# A nanobody against a DUF4286 protein

The target was a DUF4286 domain-containing protein from Chitinophagia, and the binder was a nanobody (VHH).

Target sequence: MIIYNVTIKIDNSIHDAWLQWMKEEHMPELMQTGLFAEYKLCRLLEQDDSEGPTYAAQYFCLSLEEYNEYISKHAPLLREKGLQKFGDKFIAFRTVMQVVS

Starting nanobody: QVQLQESGGGLVQAGGSLRLSCTTSGRTSSIYTVSWFRQAPGEEREFVGAIDLSDDDKYYADSVKGRFTISRDNAKNTFYLQMNSLKTEDTAVYYCAASTVRIPSGRINFKQYWGQGTQVTVSS

Folding the sequences together gives this model.
Amino acid sequence: MIIYNVTIKIDNSIHDAWLQWMKEEHMPELMQTGLFAEYKLCRLLEQDDSEGPTYAAQYFCLSLEEYNEYISKHAPLLREKGLQKFGDKFIAFRTVMQVVS
Amino acid sequence: QVQLQESGGGLVQAGGSLRLSCTTSGRTSSIYTVSWFRQAPGEEREFVGAIDLSDDDKYYADSVKGRFTISRDNAKNTFYLQMNSLKTEDTAVYYCAASTVRIPSGRINFKQYWGQGTQVTVSS
């Protein structure tokens, strides 16, 4: 099991719009690729939220092959959509993880 | 403590080309993304393009795809925006920005640092 984890800091001014877009458009679009078995959107606790909250969007793949296909064939377009819409109001950092237990 | 300095702006005729530079200094090892934005008078700042330093992937706004290209020179800590087939609507102040992440004591610290901007004017 592979987890594609995107940690996102969201400016306060776009929080509600971004959250709605994530739930209704962006995350469903990632799932439509057929490469992820499930997803979770989590708000990080114990962070400095004074300028906005931090979220983790986690997408679960069965194999590294499916993750690599997402990254090479789908991620560029999907990342561009977010940058075009919210570009200067959010910051994202990505890690890929393997479940070990 | 990342500093960014843009250069290469100026006046160019429509159809022409211009290359912007963004030189980074300070704690540059923490940078994971360099982005370009532009702002025309009376308009909101808009995304132009970005480079992800972890995989060297590049992203562009629809309005500049096929005309603008981002590249980097790691030896010089410099990022370039090559702008071709320029149009009058590309006239704006162009900014580069660097996104950093640090995890002091288990808290995630995201920061974005901005250059001062460089003017690009495209005449008809």

Residues are numbered sequentially along each chain, without an antibody scheme. The site on the target spanned strands (T7, K9, I91, A92, F93), a helical stretch (P76, R79, E80, L83, Q84) and loops (including E46, Q47, G87 and D88). All structures and outcomes here were predicted by a model, not measured, and real binding may differ. Each mutant was made from the best design so far and compared with it.

## CDR1 and the target's strands

In silico, Y32R left the predicted affinity about the same, and it was not kept. The binder's Y32 had rested against target A92 and F93. Arginine retained only F93, while binder D52 gained a salt bridge to target R94, so the loss and the gain may have cancelled.

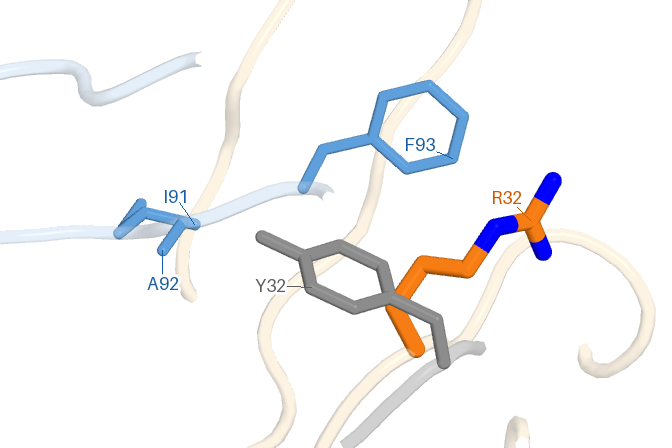
Y32R beside target I91, A92 and F93, with the old side chain in gray, the new one in orange and target residues in blue. Dashes in these pictures mark polar contacts in a single prediction; the text counts only contacts that most of the models share.

Y32F was predicted to improve binding and became the best design so far. Phenylalanine kept target A92 and F93 and also reached I91. Elsewhere, binder F47 met target Q84, and binder D55 lost its salt bridge to target R79. A ring without a hydroxyl probably suited this nonpolar patch better than either tyrosine or arginine.

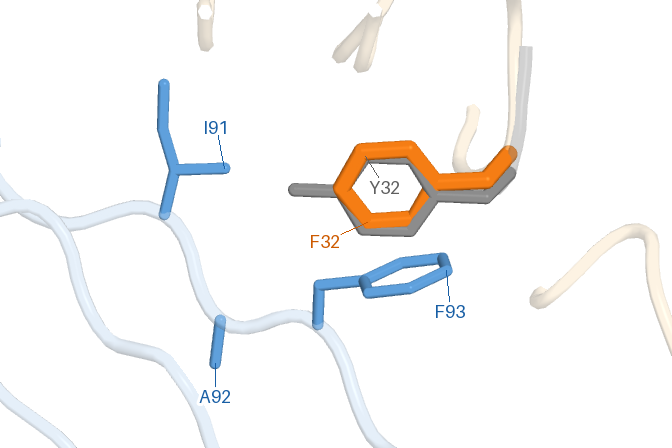
Y32F beside target I91, A92 and F93.

## CDR2 and the target's helix

Predicted binding deteriorated sharply after D52Y. The binder's D52 had only grazed target R79, and with tyrosine the model could not place the nanobody reliably. That left no new contacts to interpret, although added bulk or the loss of a negative charge near arginine could have been responsible.

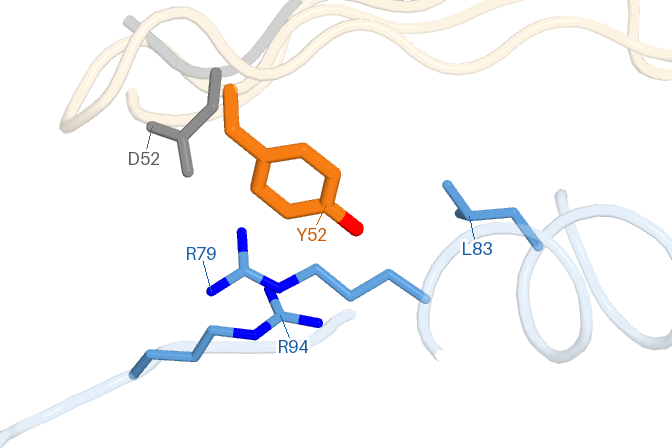
D52Y with target R79, L83 and R94.

Carrying D52K, the binder formed a much weaker predicted interaction than the best design so far. Lysine put a positive charge near target R79, where aspartate had offered a negative one. Binder Q112 gained contact with target I91, while binder D62 lost a backbone hydrogen bond to target Q84. Both edits at position 52 were dropped, and together they suggested a preference for a small, acidic side chain.

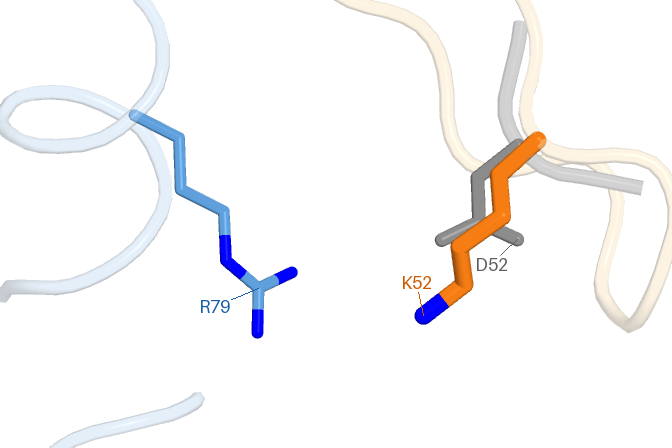
D52K with target R79.

Versus the best design so far, Y59R was predicted to bind far worse. The binder's Y59 had lain along target P76, R79, E80 and L83 and hydrogen-bonded to R79. Arginine lost that bond and the P76 contact, and brought its charge close to target R79 and R94. These costs apparently outweighed a new salt bridge between binder R45 and target D88, and tyrosine stayed.

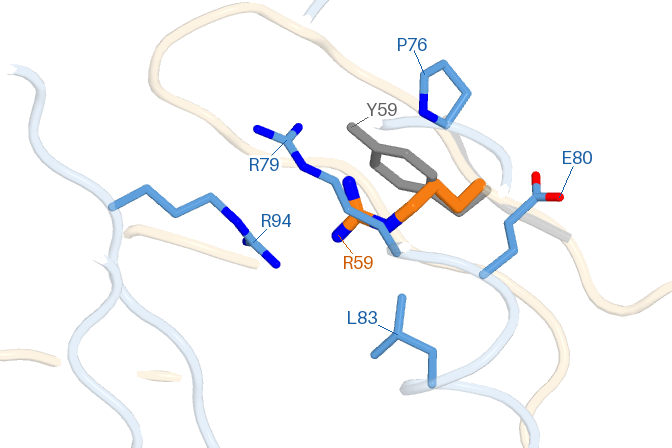
Y59R with target P76, R79, E80, L83 and R94.

## CDR3 and the target's strands and loops

The binder with F110L outbound the best design so far in the prediction, and the edit was carried forward with Y32F. Leucine kept phenylalanine's contacts with target T7, K9, I91 and F93 and added a backbone hydrogen bond to K9. Binder I108 and Q112 now met target T7 and I91, respectively, although binder D62 came near the like charge of target E80. The smaller hydrophobic side chain may have let CDR3 settle closer to the strands.

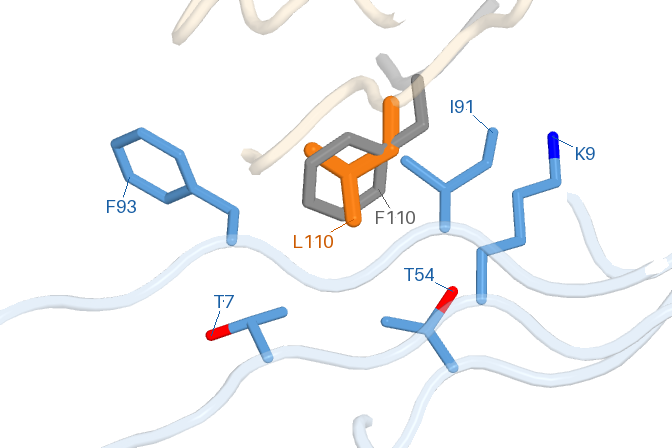
F110L with target T7, K9, T54, I91 and F93.

In silico, R107I greatly lowered the expected affinity and was discarded. The binder's R107 had hydrogen-bonded to the backbone of target E46, which an isoleucine side chain cannot do. The mutant gave no dependable complex, so the role of that bond remained uncertain.

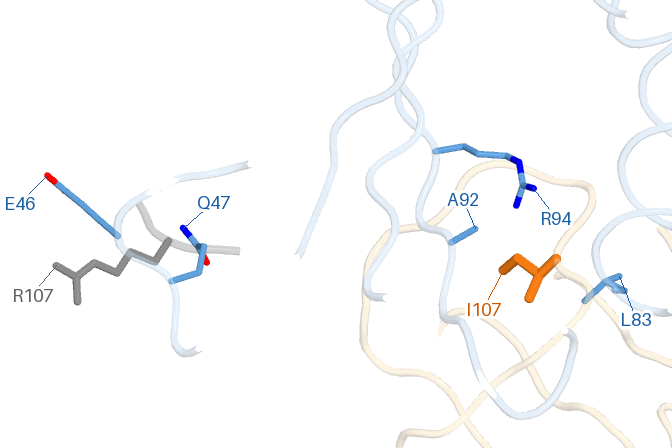
R107I, laid onto the earlier design's pose, with target E46, Q47, L83, A92 and R94.

L110Q was predicted to impair binding severely. The binder's leucine had nestled among target T7, K9, I91 and F93, whereas the glutamine mutant could not be positioned with confidence. Burying an amide is costly without hydrogen-bond partners, which may explain the difference.

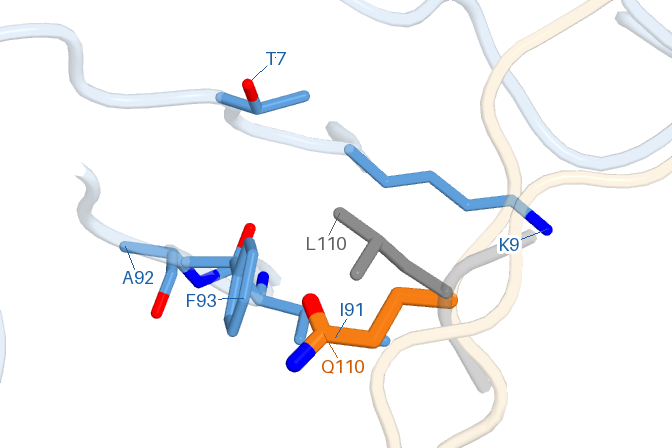
L110Q, laid onto the earlier design's pose, with target T7, K9, I91, A92 and F93.

Modelled binding after L110H also deteriorated greatly, so leucine stayed. No trustworthy arrangement emerged to show what became of leucine's contacts with the strands. Histidine, like glutamine, is more polar than leucine or phenylalanine, suggesting that the surface around target I91 and F93 called for a hydrophobic partner.

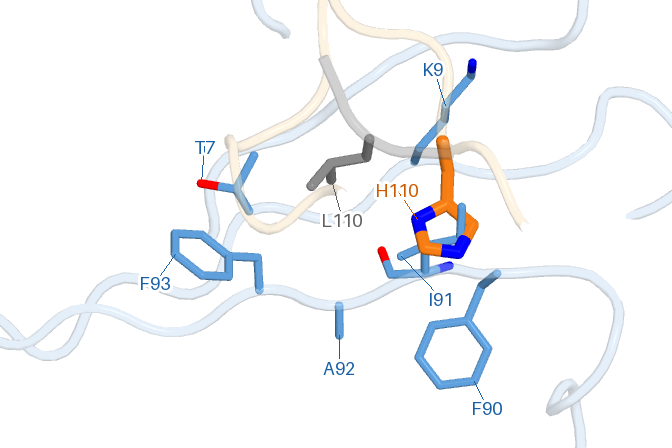
L110H, laid onto the earlier design's pose, with target T7, K9, F90, I91, A92 and F93.

Carrying K111Y, the binder formed a far weaker computed interaction than the best design so far, and the edit was dropped. The binder's K111 had merely brushed target I91, and the mutant's placement was uncertain. So light a contact did not explain so large a loss.

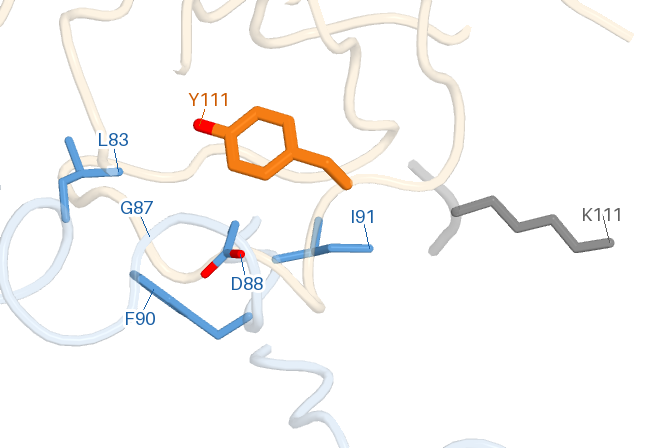
K111Y, laid onto the earlier design's pose, with target L83, G87, D88, F90 and I91.

## The aromatic residues of CDR1 and CDR2

Versus the best design so far, the reversion F32Y was expected to bind worse and was not kept. Tyrosine held on to target A92 and F93 and hydrogen-bonded to the A92 backbone, but it lost phenylalanine's contact with I91. An extra hydrogen bond need not help, because a hydroxyl must give up water to form it. Here the broader nonpolar contact seemed to be worth more.

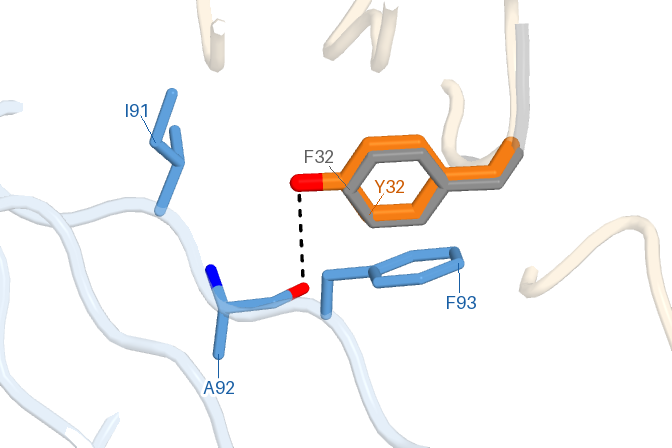
F32Y with target I91, A92 and F93.

The binder with Y59T fell far below the best design so far in predicted binding, so tyrosine again stayed. Its ring had spanned the target's helix from P76 to L83, with a hydrogen bond to R79. The threonine mutant yielded no reliable complex. With both long arginine and short threonine faring poorly, the likely requirement was a broad ring, perhaps together with its hydroxyl.

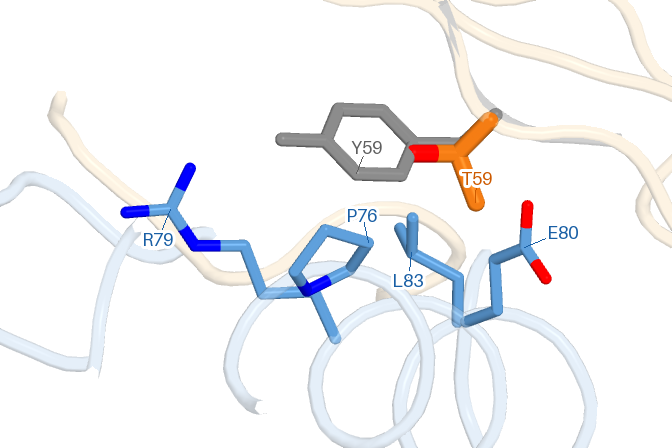
Y59T, laid onto the earlier design's pose, with target P76, R79, E80 and L83.

## The basic residues of CDR3

In silico, K111R raised the expected affinity, and it joined Y32F and F110L in the best design so far. Lysine had lightly touched target I91, while arginine lay near target K9, a pairing of like charges that did not explain the gain. Across the interface, binder D52 formed a salt bridge with target R79, while target E80 lost its contact with binder Y59 and its backbone hydrogen bond with binder Y60. The benefit may therefore have come indirectly, from a shift in the nanobody's seating.

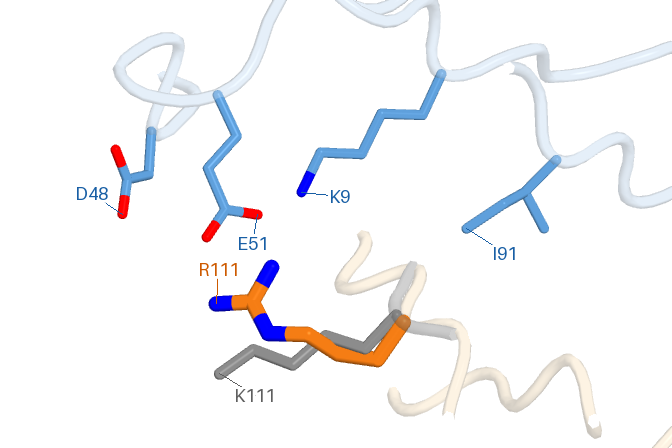
K111R with target K9, D48, E51 and I91.

R107I, now made alongside K111R, was again predicted to impair binding severely and was dropped. By this stage the binder's R107 only skimmed target E46 and Q47, yet replacing it still left the model without a convincing complex. The earlier hydrogen bond was thus unlikely to be the whole explanation. Arginine may have supported the shape of CDR3, but the contacts did not show this.

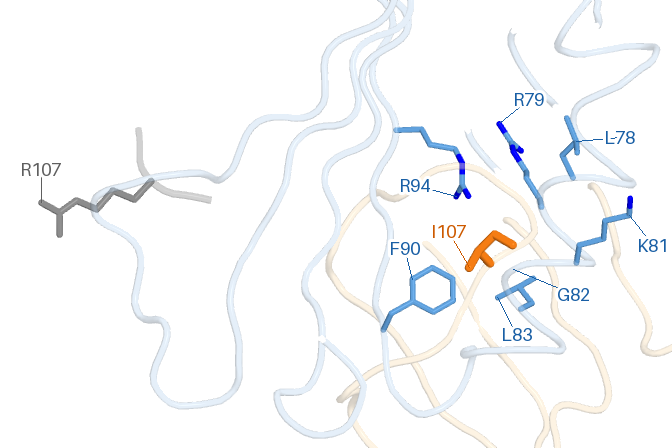
R107I, laid onto the earlier design's pose, with target L78, R79, K81, G82, L83, F90 and R94.

## CDR1 and the edge of CDR2

Predicted binding after F32Y, repeated in the design carrying K111R, deteriorated sharply, and phenylalanine stayed. It had covered target I91, A92 and F93, whereas this time the tyrosine mutant could not be placed reliably. The direction fitted a preference for a nonpolar ring, and the larger penalty suggested that an edit's cost depended on the rest of the binder.

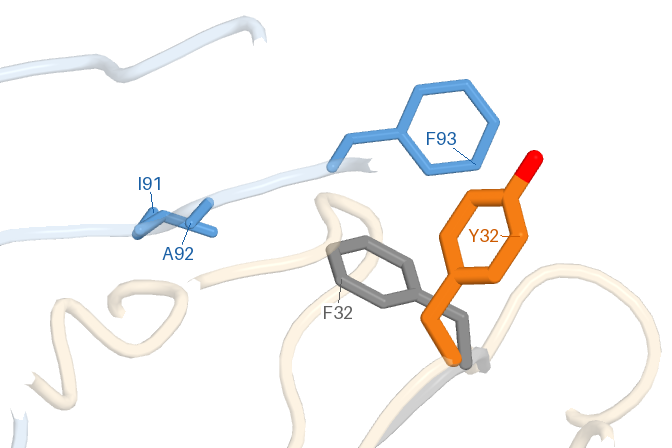
F32Y, laid onto the earlier design's pose, with target I91, A92 and F93.

Carrying K58T, the binder formed a predicted interaction that roughly matched that of the best design so far, and the edit was not adopted. Neither lysine nor threonine made a persistent contact with the target, which probably explained the tolerance. Binder F47 lost its contact with target Q84 at no evident cost.

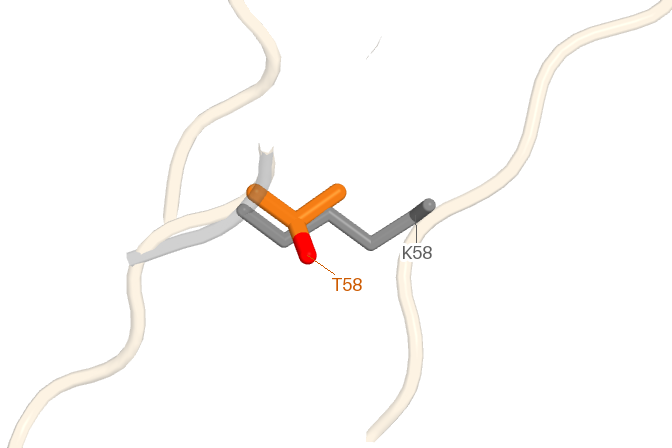
K58T, with no target residue close enough to be drawn.

## The interface as a whole

The best design overall carried Y32F, F110L and K111R. It was predicted to bind far better than the starting nanobody, and its interface was modelled with confidence.

Final nanobody: QVQLQESGGGLVQAGGSLRLSCTTSGRTSSIFTVSWFRQAPGEEREFVGAIDLSDDDKYYADSVKGRFTISRDNAKNTFYLQMNSLKTEDTAVYYCAASTVRIPSGRINLRQYWGQGTQVTVSS

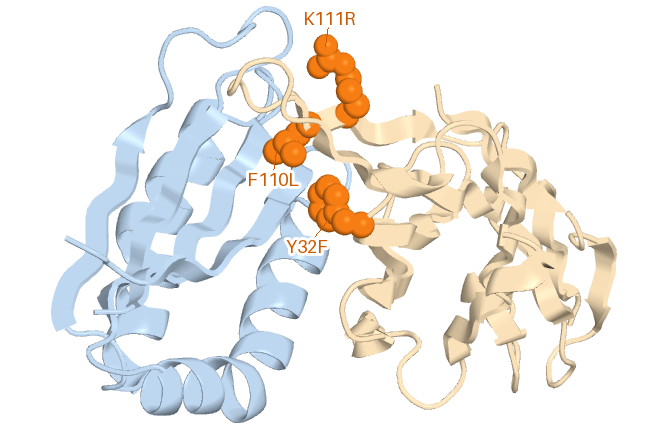
The final complex, with the target in pale blue, the binder in pale orange and the side chains that differ from the start as orange spheres.

The predictions favored hydrophobic side chains against target I91 and F93, with phenylalanine at binder position 32 and leucine at 110. Beside target R79, they favored tyrosine at binder position 59 and aspartate at 52. Arginine was preferred at binder positions 107 and 111, for reasons the contacts left unclear, while position 58 tolerated threonine.

Other contacts were never tested by an edit. In CDR3, binder V101, I108 and Q112 added to the cover over the strands. In the framework, binder F37, R45 and W114 gathered around target D88, binder F47 lay against target L83 and Q84, and binder K65 formed a salt bridge with target E80.

The changes to avoid, according to the predictions, were polar side chains at binder positions 32 and 110, positive charge near target R79, a bulky ring at binder position 52 or 111, and the loss of the binder's Y59 or R107.